The target is chorismate mutase from Alphaproteobacteria, in a sequence that may cover only one domain of the protein.

Target sequence, numbered from its first residue: MSAAELAARRTRIDRIDAVLVRLVAARQRQVALIAGLKAGPESVRDPQRVAAILARVRSAAGRCGLDEALAVAVWRELLERSAEAQQALLRRSDPIGRLDDGQAAGASPSSLSAPRSSMLDGTVVQESS

Starting nanobody, numbered straight along the chain rather than by an antibody scheme: QVQLQESGGGLVQAGGSLRLSCAASGSTSNILRMGWYRQAPGKLRELVAAINKGGDTYYADSVKGRFTISRDNAKNTVYLQMNSLKAEDTAVYYCNAIVGSGGLVYEYWGQGTQVTVSS

The two are predicted to dock like this:
Amino acid sequence: MSAAELAARRTRIDRIDAVLVRLVAARQRQVALIAGLKAGPESVRDPQRVAAILARVRSAAGRCGLDEALAVAVWRELLERSAEAQQALLRRSDPIGRLDDGQAAGASPSSLSAPRSSMLDGTVVQESS
Amino acid sequence: QVQLQESGGGLVQAGGSLRLSCAASGSTSNILRMGWYRQAPGKLRELVAAINKGGDTYYADSVKGRFTISRDNAKNTVYLQMNSLKAEDTAVYYCNAIVGSGGLVYEYWGQGTQVTVSS
């Protein structure tokens, strides 16, 4: 494989990764909306839902020729990080230095929604207009 | 933009009762959850009670059976009825709202209201 061919394949992977990041971000925005509908952190973990998601992912991987063990490992990690982020949002147990500016105080769920701050971490500026 | 205004705090003897109110104003068409957090000096903020859009409630173990959260959707207001108050309930109580807008989630906080329970 020539150096030019190798570079072209790496460029293609980089483009694919950019799309994957955007899709994960879109997924995690839905996770944040779901978390906002939950009254407390005890409602976050749902083993039956996790099993259903993993079964669906395994089936889709098989259809696409993706290694099923790889697909399950990726989604298991994503699901665990998502559950932790939802619980953190609902607990809000850390000290918050900013208390009434209409924005998420310094414990914004950056892993859930990733809204851009114009001034401070976790500040959302573009969605309330 | 959502503004949250707490009221109802104050000084009360142990065993007494208070009712906190939190009125939401502004872009309130899609409030997903409202709740009460509290922070005592030198302690971390803790979730006390919350109510979601569907009416499901959550209570911290330390307040179950003593506190009740309720919501008046017509006024976009939540209430925290606090009965059988104890010295350890002394804290600044903050209202919190989680709002969905444009496919994103926003979080708003009130300024807080002081609750002081004297023994």

Everything below, structures and outcomes alike, is computed by a structure prediction model, and none of it has been tested at the bench.

The first mutant combines Arg33 to Tyr in CDR1 with Tyr106 to Asn in CDR3. In the starting design, the Arg33 side chain hydrogen bonds to the backbone of the target's Lys38 and Ala39 and lies against its Leu90, while Tyr106 has no lasting contact. For the double mutant, predicted target affinity versus the working design is much lower, so both original residues stay. The model gives no reliable position for either new side chain. Tyrosine lacks arginine's positive charge and may not replace its polar contacts, though the pair cannot be separated here.

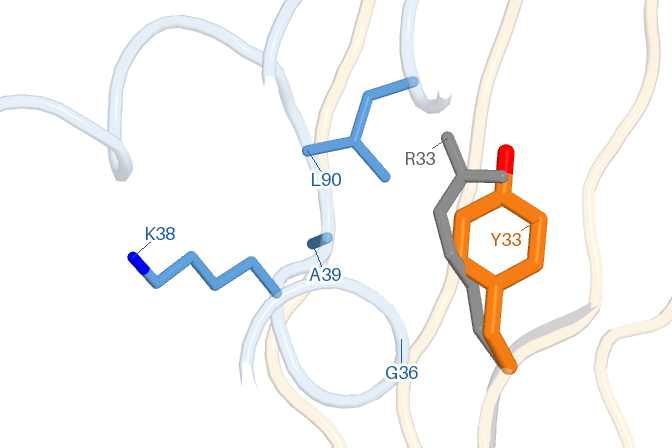
Close-up of Arg33 to Tyr, laid onto the earlier design's pose, near target residues Gly36, Lys38, Ala39 and Leu90; the old side chain is gray, the new one orange and the target blue. In every panel, a dashed line is a polar contact in that particular model; a bond that most other predictions lack is treated as absent in the text.

The next mutant carries three substitutions: Asp56 to Ile in CDR2, and Ser101 to Tyr and Tyr106 to Asn in CDR3. Asp56 only grazes the target's Ala39, and the other two residues have no steady partner. The triple substitution is predicted to be unfavorable for binding, and the working design is unchanged. None of the new side chains is placed with confidence, and since the old ones did little at the interface, the contacts do not explain the loss.

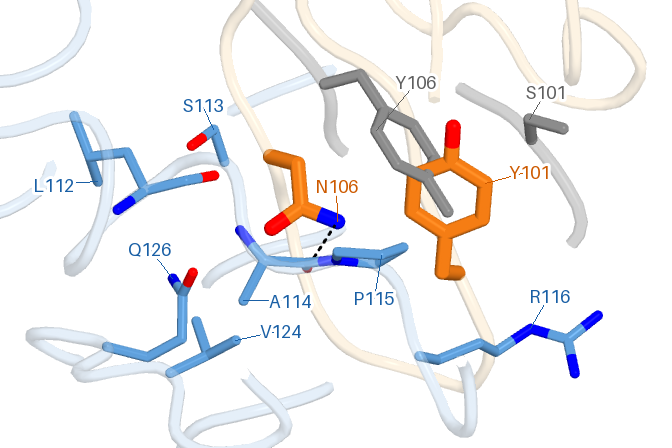
Close-up of Tyr106 to Asn and Ser101 to Tyr, with target residues including Pro115, Arg116, Val124 and Gln126.

Val105 to Lys is a single substitution in CDR3. Val105 nestles against Ala32 and Leu33, two hydrophobic residues on a target helix. Our calculations indicate that this substitution strongly disfavors complex formation with the target, so valine remains. The lysine has no dependable modelled position. The likely problem is a charged side chain where a small hydrophobic one had been sitting among hydrophobic neighbors.

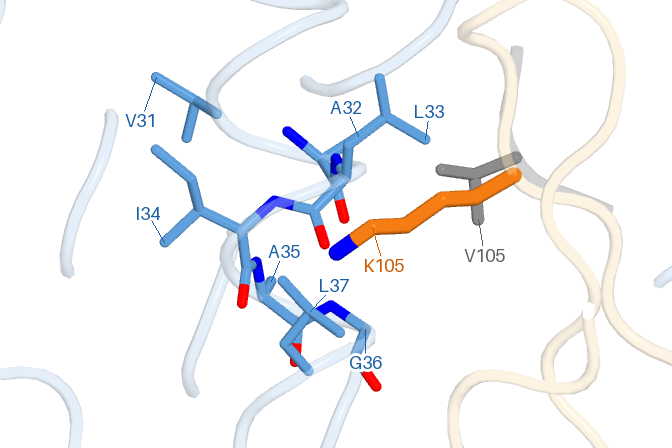
Close-up of Val105 to Lys, laid onto the earlier design's pose, with target residues including Ala32, Leu33 and Gly36.

Two CDR3 glycines change together in the following mutant: Gly100 to Val and Gly102 to Ala. Gly100 comes only slightly near the target's Leu33, and Gly102 has no settled contact. Scored against the target, the double mutant shows a predicted loss in affinity, and both glycines are kept. The new residues cannot be placed reliably. Glycine allows a loop more freedom than valine or alanine, so a less suitable loop shape is one possible cause.

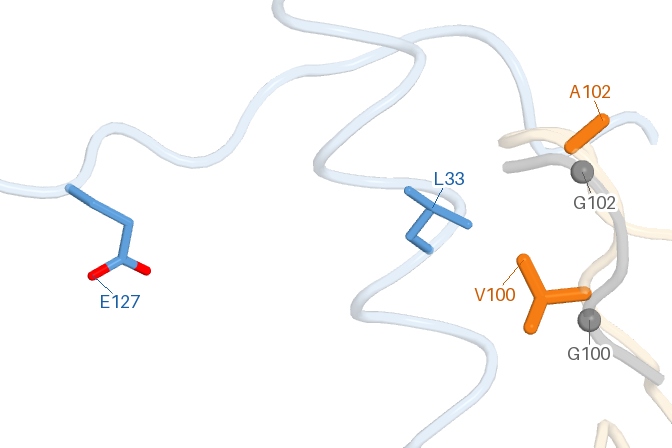
Close-up of Gly100 to Val and Gly102 to Ala, with target residues Leu33 and Glu127.

Gly103 to Asp and Glu107 to Leu, both in CDR3, come next. Gly103 lightly touches the target's Arg29 and Leu33; Glu107 forms a salt bridge with Arg92 and lies against it. As far as binding the target goes, the pair is predicted to be beneficial, and both substitutions enter the working design. Asp103 still makes only light contact, now with Arg29, Gln30 and Leu33. Leu107 rests on Leu89 and Arg92, while the shifted pose brings the binder's Arg45 into a salt bridge with the target's Asp94. Hydrophobic contact with Leu89 may repay the lost salt bridge at position 107, but the two substitutions are not tested apart.

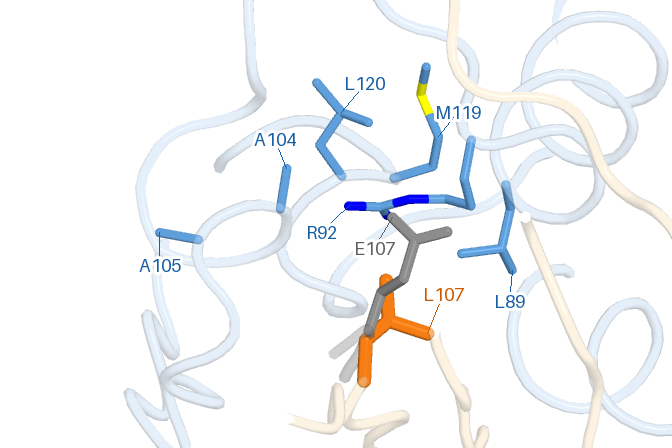
Close-up of Glu107 to Leu, with target residues including Leu89, Arg92 and Met119.

On that background, a mutant joins Lys53 to Arg in CDR2 with Gly102 to Asn and Leu104 to Arg in CDR3. Lys53 has no steady contact, Gly102 grazes the target's Leu33, and Leu104 grazes Arg29 and Leu33. Once this triple mutant is considered, binding is expected to increase relative to the working design, which now takes on all three. Arg53 and Asn102 still lack steady contacts. Arg104 lies along Arg29 despite their like charges, and in the shifted pose the Arg33 side chain adds a hydrogen bond to the backbone of Leu90. Some contacts with Arg92 disappear, so the contacts give no clean account of the gain.

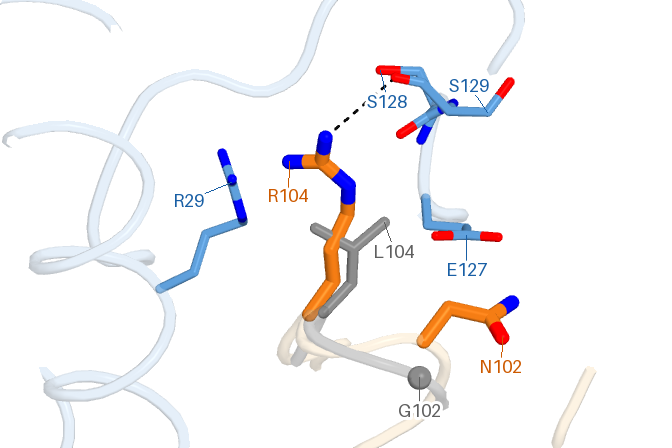
Close-up of Leu104 to Arg and Gly102 to Asn, with the old binder laid onto the new pose, near target residues Arg29, Glu127, Ser128 and Ser129.

Arg33 to Gln now tests CDR1 alone. The arginine side chain hydrogen bonds to the backbone of Lys38, Ala39 and Leu90 and also lies on Leu90. For this mutant, predicted target affinity versus the working design is far lower, and Arg33 is retained. The glutamine is not confidently positioned. It is polar but uncharged and shorter, so it may be unable to keep the same set of contacts.

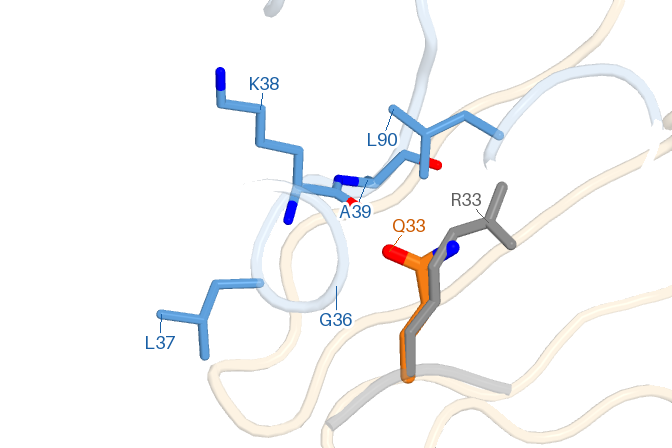
Close-up of Arg33 to Gln, laid onto the earlier design's pose, with target residues Gly36, Leu37, Lys38, Ala39 and Leu90.

A double mutant then pairs Arg33 to Ser with Asn96 to Lys in CDR3. Arg33 has the contacts just described, and Asn96 hydrogen bonds to the target's Ser93. The pair is predicted to be highly unfavorable for binding, leaving the working design as it was. The Ser33 side chain reaches only the backbone of Gly36, and Lys96 bonds to the backbone of Leu89 instead of to Ser93. The short serine probably cannot span what arginine did, although Lys96 may contribute to the loss.

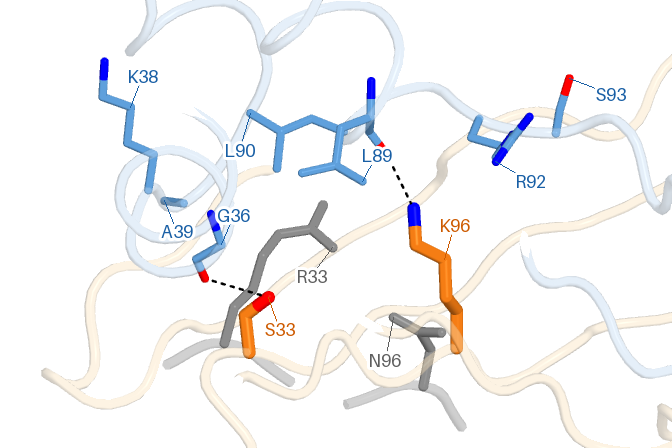
Close-up of Arg33 to Ser and Asn96 to Lys, with target residues including Gly36, Lys38, Leu89 and Ser93.

Tyr58 to Gln in CDR2 is combined with Arg104 to Lys and Leu107 to Ile in CDR3. Tyr58 lies along the target's Ala39, Gly40, Pro41 and Glu42; Arg104 sits by Arg29; Leu107 contacts Leu89 and Pro95. Our calculations indicate that the triple mutant disfavors complex formation with the target, and none of its substitutions is kept. Gln58 gains a hydrogen bond to Glu42 but loses Pro41, Lys104 barely reaches Leu33, and Ile107 touches Leu89 and Ser93. A smaller contact surface at positions 58 and 104 is a plausible cause, but the trial cannot say which substitution matters most.

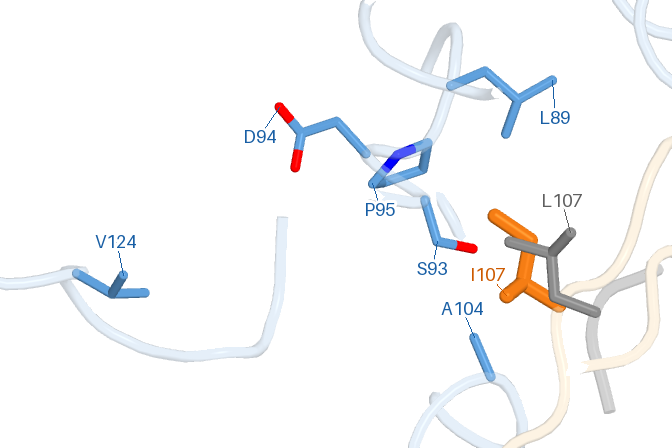
Close-up of Leu107 to Ile, with target residues including Leu89, Ser93, Pro95 and Val124.

In another CDR3 pair, Ile98 becomes Val and Tyr106 becomes Trp. Ile98 rests on Gly36 and Leu89 of the target, whereas Tyr106 just brushes Gln126. Scored against the target, this mutant shows a predicted loss in affinity, so the working design keeps Ile98 and Tyr106. Trp106 now lies on Glu127, but Val98 only grazes Gly36 and no longer reaches Leu89. The smaller valine may fill that spot less well, though the tryptophan could also be at fault.

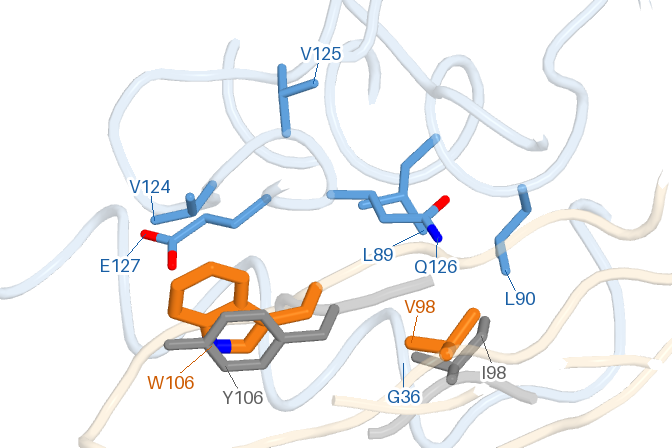
Close-up of Tyr106 to Trp and Ile98 to Val, with target residues including Gly36, Leu89, Gln126 and Glu127.

Asn96 to Arg and Leu107 to Phe are introduced together in CDR3. Asn96 hydrogen bonds to Ser93, and Leu107 contacts Leu89 and Pro95. As far as binding the target goes, the pair is predicted to be detrimental, and both earlier residues remain. The Arg96 side chain bonds to the backbone of Leu89 but lies close to the target's Arg92, and Phe107 keeps Leu89 while losing Pro95. Repulsion between the two arginines may contribute, but the separate effects are unknown.

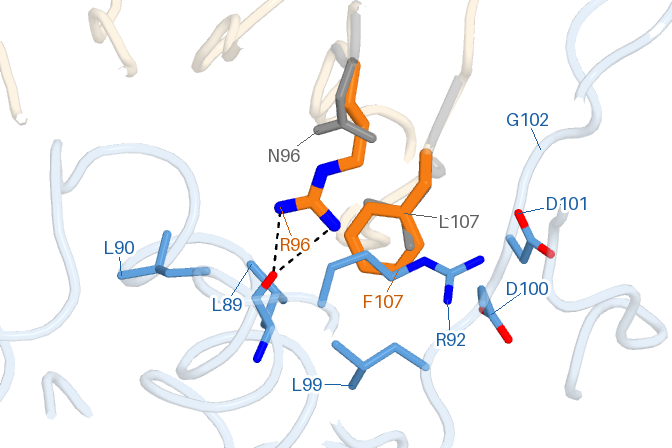
Close-up of Leu107 to Phe and Asn96 to Arg, with the old binder laid onto the new pose, near target residues including Leu89, Leu90 and Arg92.

Three aromatic residues enter at once in the next mutant: Leu32 to Tyr in CDR1, and Arg104 to Phe and Tyr106 to Phe in CDR3. Leu32 sits on Gly36 and Leu37, Arg104 on Arg29, and Tyr106 only skims Gln126. Once this mutant is considered, binding is expected to stay about level with the working design, which is not changed. Tyr32 keeps both old contacts and adds Leu33, Phe104 still lies on Arg29, and Phe106 has no steady partner. The main contacts at positions 32 and 104 survive, which fits the small net effect, though opposing effects could be hidden.

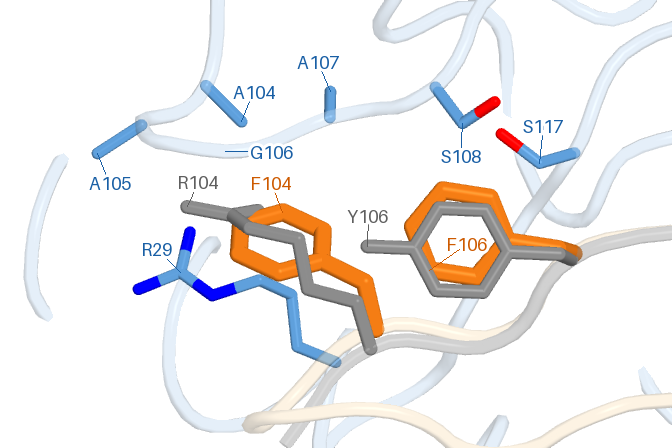
Close-up of Arg104 to Phe and Tyr106 to Phe, with the old binder laid onto the new pose, near target residues including Arg29, Ala104 and Ser117.

Arg33 to Thr is tested on its own. The arginine's hydrogen bonds to the backbone of Lys38, Ala39 and Leu90 are again at stake. For this mutant, predicted target affinity versus the working design is much lower, and the arginine stays. The Thr33 side chain bonds only to the backbone of Gly36, and Ile98 loses Leu89 as the pose shifts. A short, uncharged side chain seems a poor replacement here.

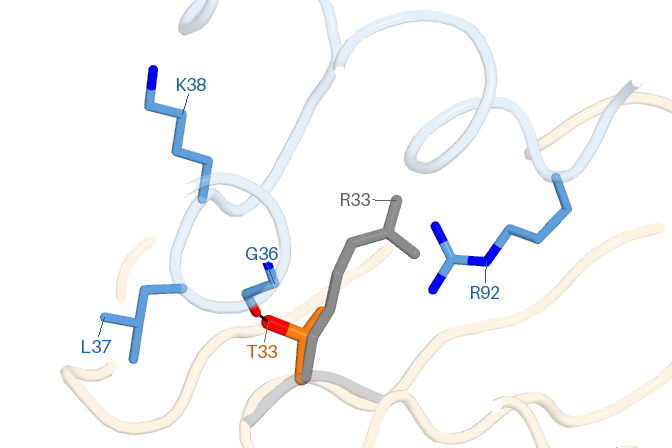
Close-up of Arg33 to Thr, with the old binder laid onto the new pose, near target residues Gly36, Leu37, Lys38 and Arg92.

In CDR2, Asn52 to Ala is also a lone substitution. The Asn52 side chain hydrogen bonds to the backbone of Leu37 and lies against that residue. The substitution is predicted to be favorable for binding, and Ala52 joins the working design. Alanine cannot make the side-chain hydrogen bond and instead touches Ala39. The pose shifts, bringing Leu44 onto Pro95 and Arg45 onto Arg92, while Arg33 loses its bond to Leu90. The contacts do not plainly explain why this exchange helps.

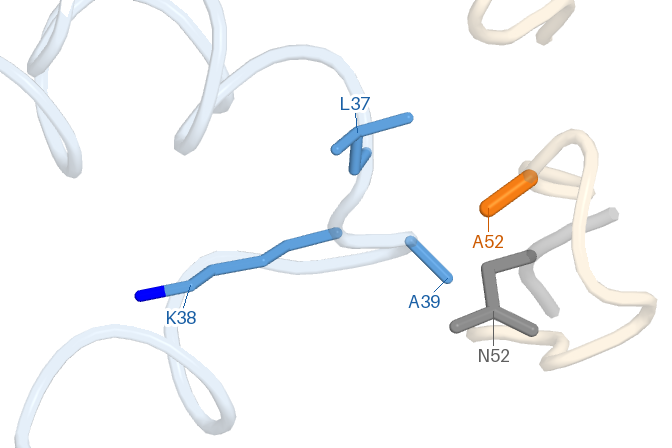
Close-up of Asn52 to Ala, with target residues Leu37, Lys38 and Ala39.

Leu32 to Ile in CDR1 is then joined by Val105 to Tyr and Leu107 to Phe in CDR3. Leu32 lies on Gly36 and Leu37, and Val105 on Ala32 and Leu33. Leu107 touches Leu89 and Val125, while the backbones of residues 105 and 107 hydrogen bond with the target strand at Val124 and Gln126. Our calculations indicate that the triple mutant strongly disfavors complex formation with the target, and all three originals are retained. No new side chain has a trustworthy position. Tyrosine's bulk may suit the site of the small Val105 poorly, but the result belongs to all three substitutions together.

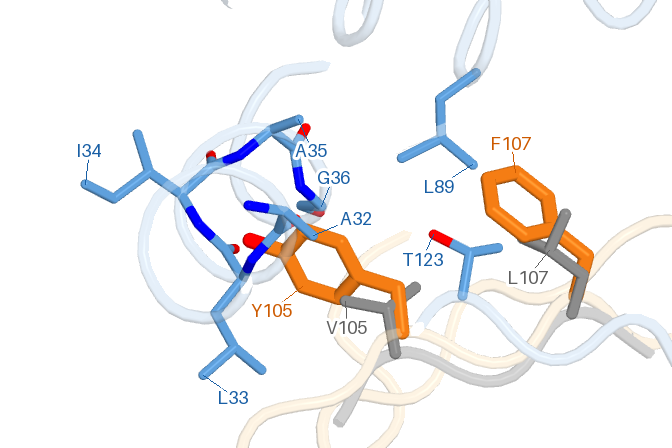
Close-up of Val105 to Tyr and Leu107 to Phe, laid onto the earlier design's pose, with target residues including Ala32, Leu33, Leu89 and Thr123.

Met34 to Thr changes a CDR1 residue with no steady target contact. Scored against the target, it shows almost no predicted change in affinity, and Met34 remains in the working design. Thr34 does not touch the target either. Some contacts made by Leu44 and Arg45 disappear as the pose shifts, but the absence of a direct role fits the neutral result.

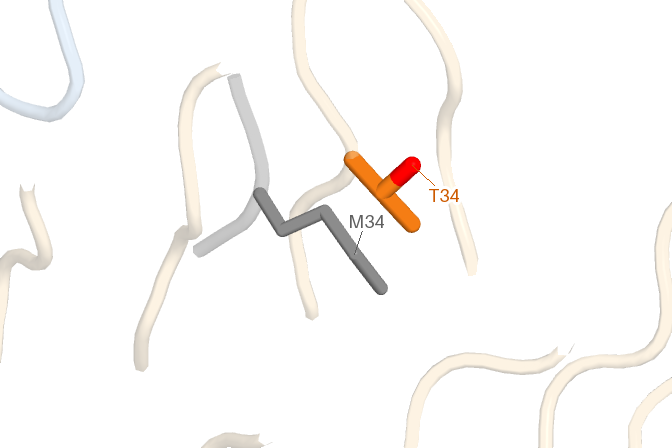
Close-up of Met34 to Thr, where no target residue is close enough to be drawn.

Leu107 to Gln isolates the CDR3 position that touches Leu89 and Val125 and whose backbone pairs with Val124 and Gln126. As far as binding the target goes, this substitution is predicted to be detrimental, so leucine stays. Gln107 still lies on Leu89 but loses Val125 and both backbone partners, and the backbone bond between Val105 and Val124 is lost too. A polar side chain is probably less at home between Leu89 and Val125.

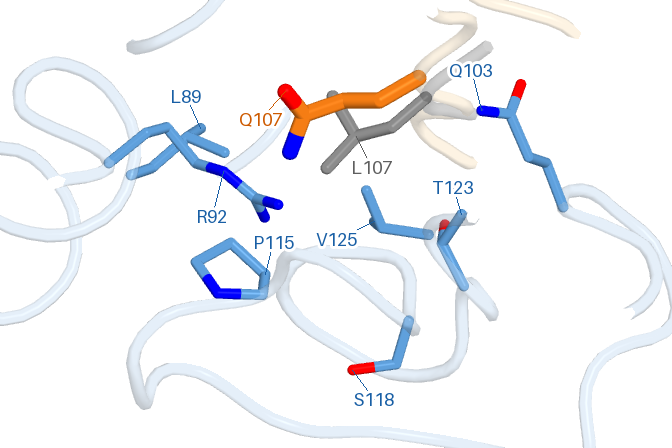
Close-up of Leu107 to Gln, with target residues including Leu89, Arg92, Thr123 and Val125.

Tyr106 to Leu changes the neighboring CDR3 residue, which now lies on the target's Val124. Once this mutant is considered, binding is expected to stay about level with the working design, and Tyr106 is kept. Leu106 moves to Gln126 and Glu127. Replacing one set of contacts with another may explain the small effect, and an aromatic ring does not appear essential here.

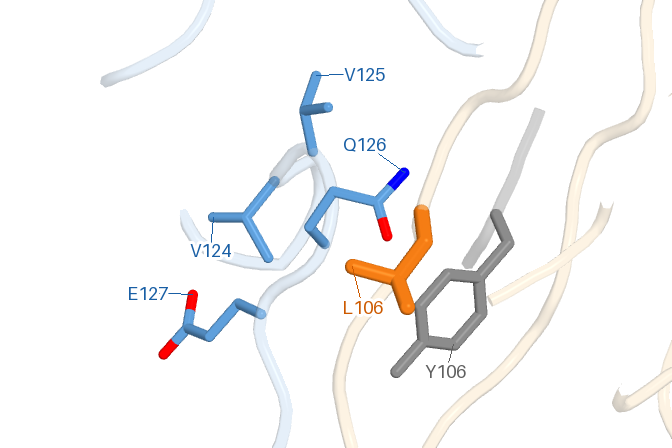
Close-up of Tyr106 to Leu, with target residues Val124, Val125, Gln126 and Glu127.

The overall best is therefore the design reached with Asn52 to Ala, which also carries Arg53, Asn102, Asp103, Arg104 and Leu107. It is predicted to bind far better than the starting design, with moderate confidence in its modelled interface.

Best design: QVQLQESGGGLVQAGGSLRLSCAASGSTSNILRMGWYRQAPGKLRELVAAIARGGDTYYADSVKGRFTISRDNAKNTVYLQMNSLKAEDTAVYYCNAIVGSNDRVYLYWGQGTQVTVSS

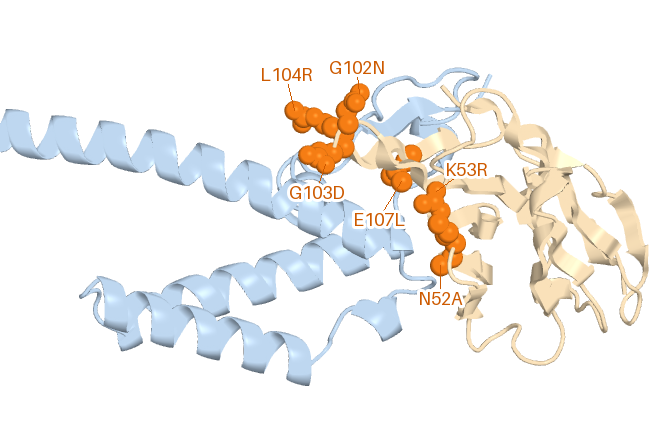
The whole final complex, with the target in pale blue, the binder in pale orange and the side chains that differ from the start as orange spheres.

This target presents a binder with a helix surface around Ala32, Leu33, Gly36 and Leu37, exposed backbone near Lys38, Ala39 and Leu90, and a strand from Val124 to Glu127. The predictions most clearly favor arginine at position 33. Glutamine and threonine each cause a large predicted loss alone, and tyrosine and serine do so in pairs, so a long, positively charged side chain looks important there.

At position 105, they favor a small hydrophobic residue against Ala32 and Leu33. Lysine is strongly disfavored on its own, while tyrosine is seen only within a losing triple. Position 107 favors leucine: glutamine is worse alone, and isoleucine and phenylalanine appear only in losing combinations. Leucine's advantage over the original glutamate remains tied to Asp103. The backbone pairing of this loop with the target strand also seems worth preserving.

Alanine is favored over asparagine at position 52, even though a hydrogen bond is lost. Position 106 tolerates leucine, and position 34 tolerates threonine. Leucine or tyrosine may serve at position 32, and arginine or phenylalanine at 104, but both alternatives come from one neutral triple. Keeping Tyr58 along residues 39 to 42 and Ile98 near Gly36 is reasonable, though their replacements were tested only in combinations.

Extra positive charge near Arg92 deserves caution, since Arg96 appears in a losing pair. It is not a firm ban: in the best model Arg45 lies near Arg92 while also reaching Asp94, and Arg104 sits beside Arg29. Overall, the predictions favor keeping Arg33, matching hydrophobic side chains to the helix and strand, and avoiding charge or excess bulk at position 105.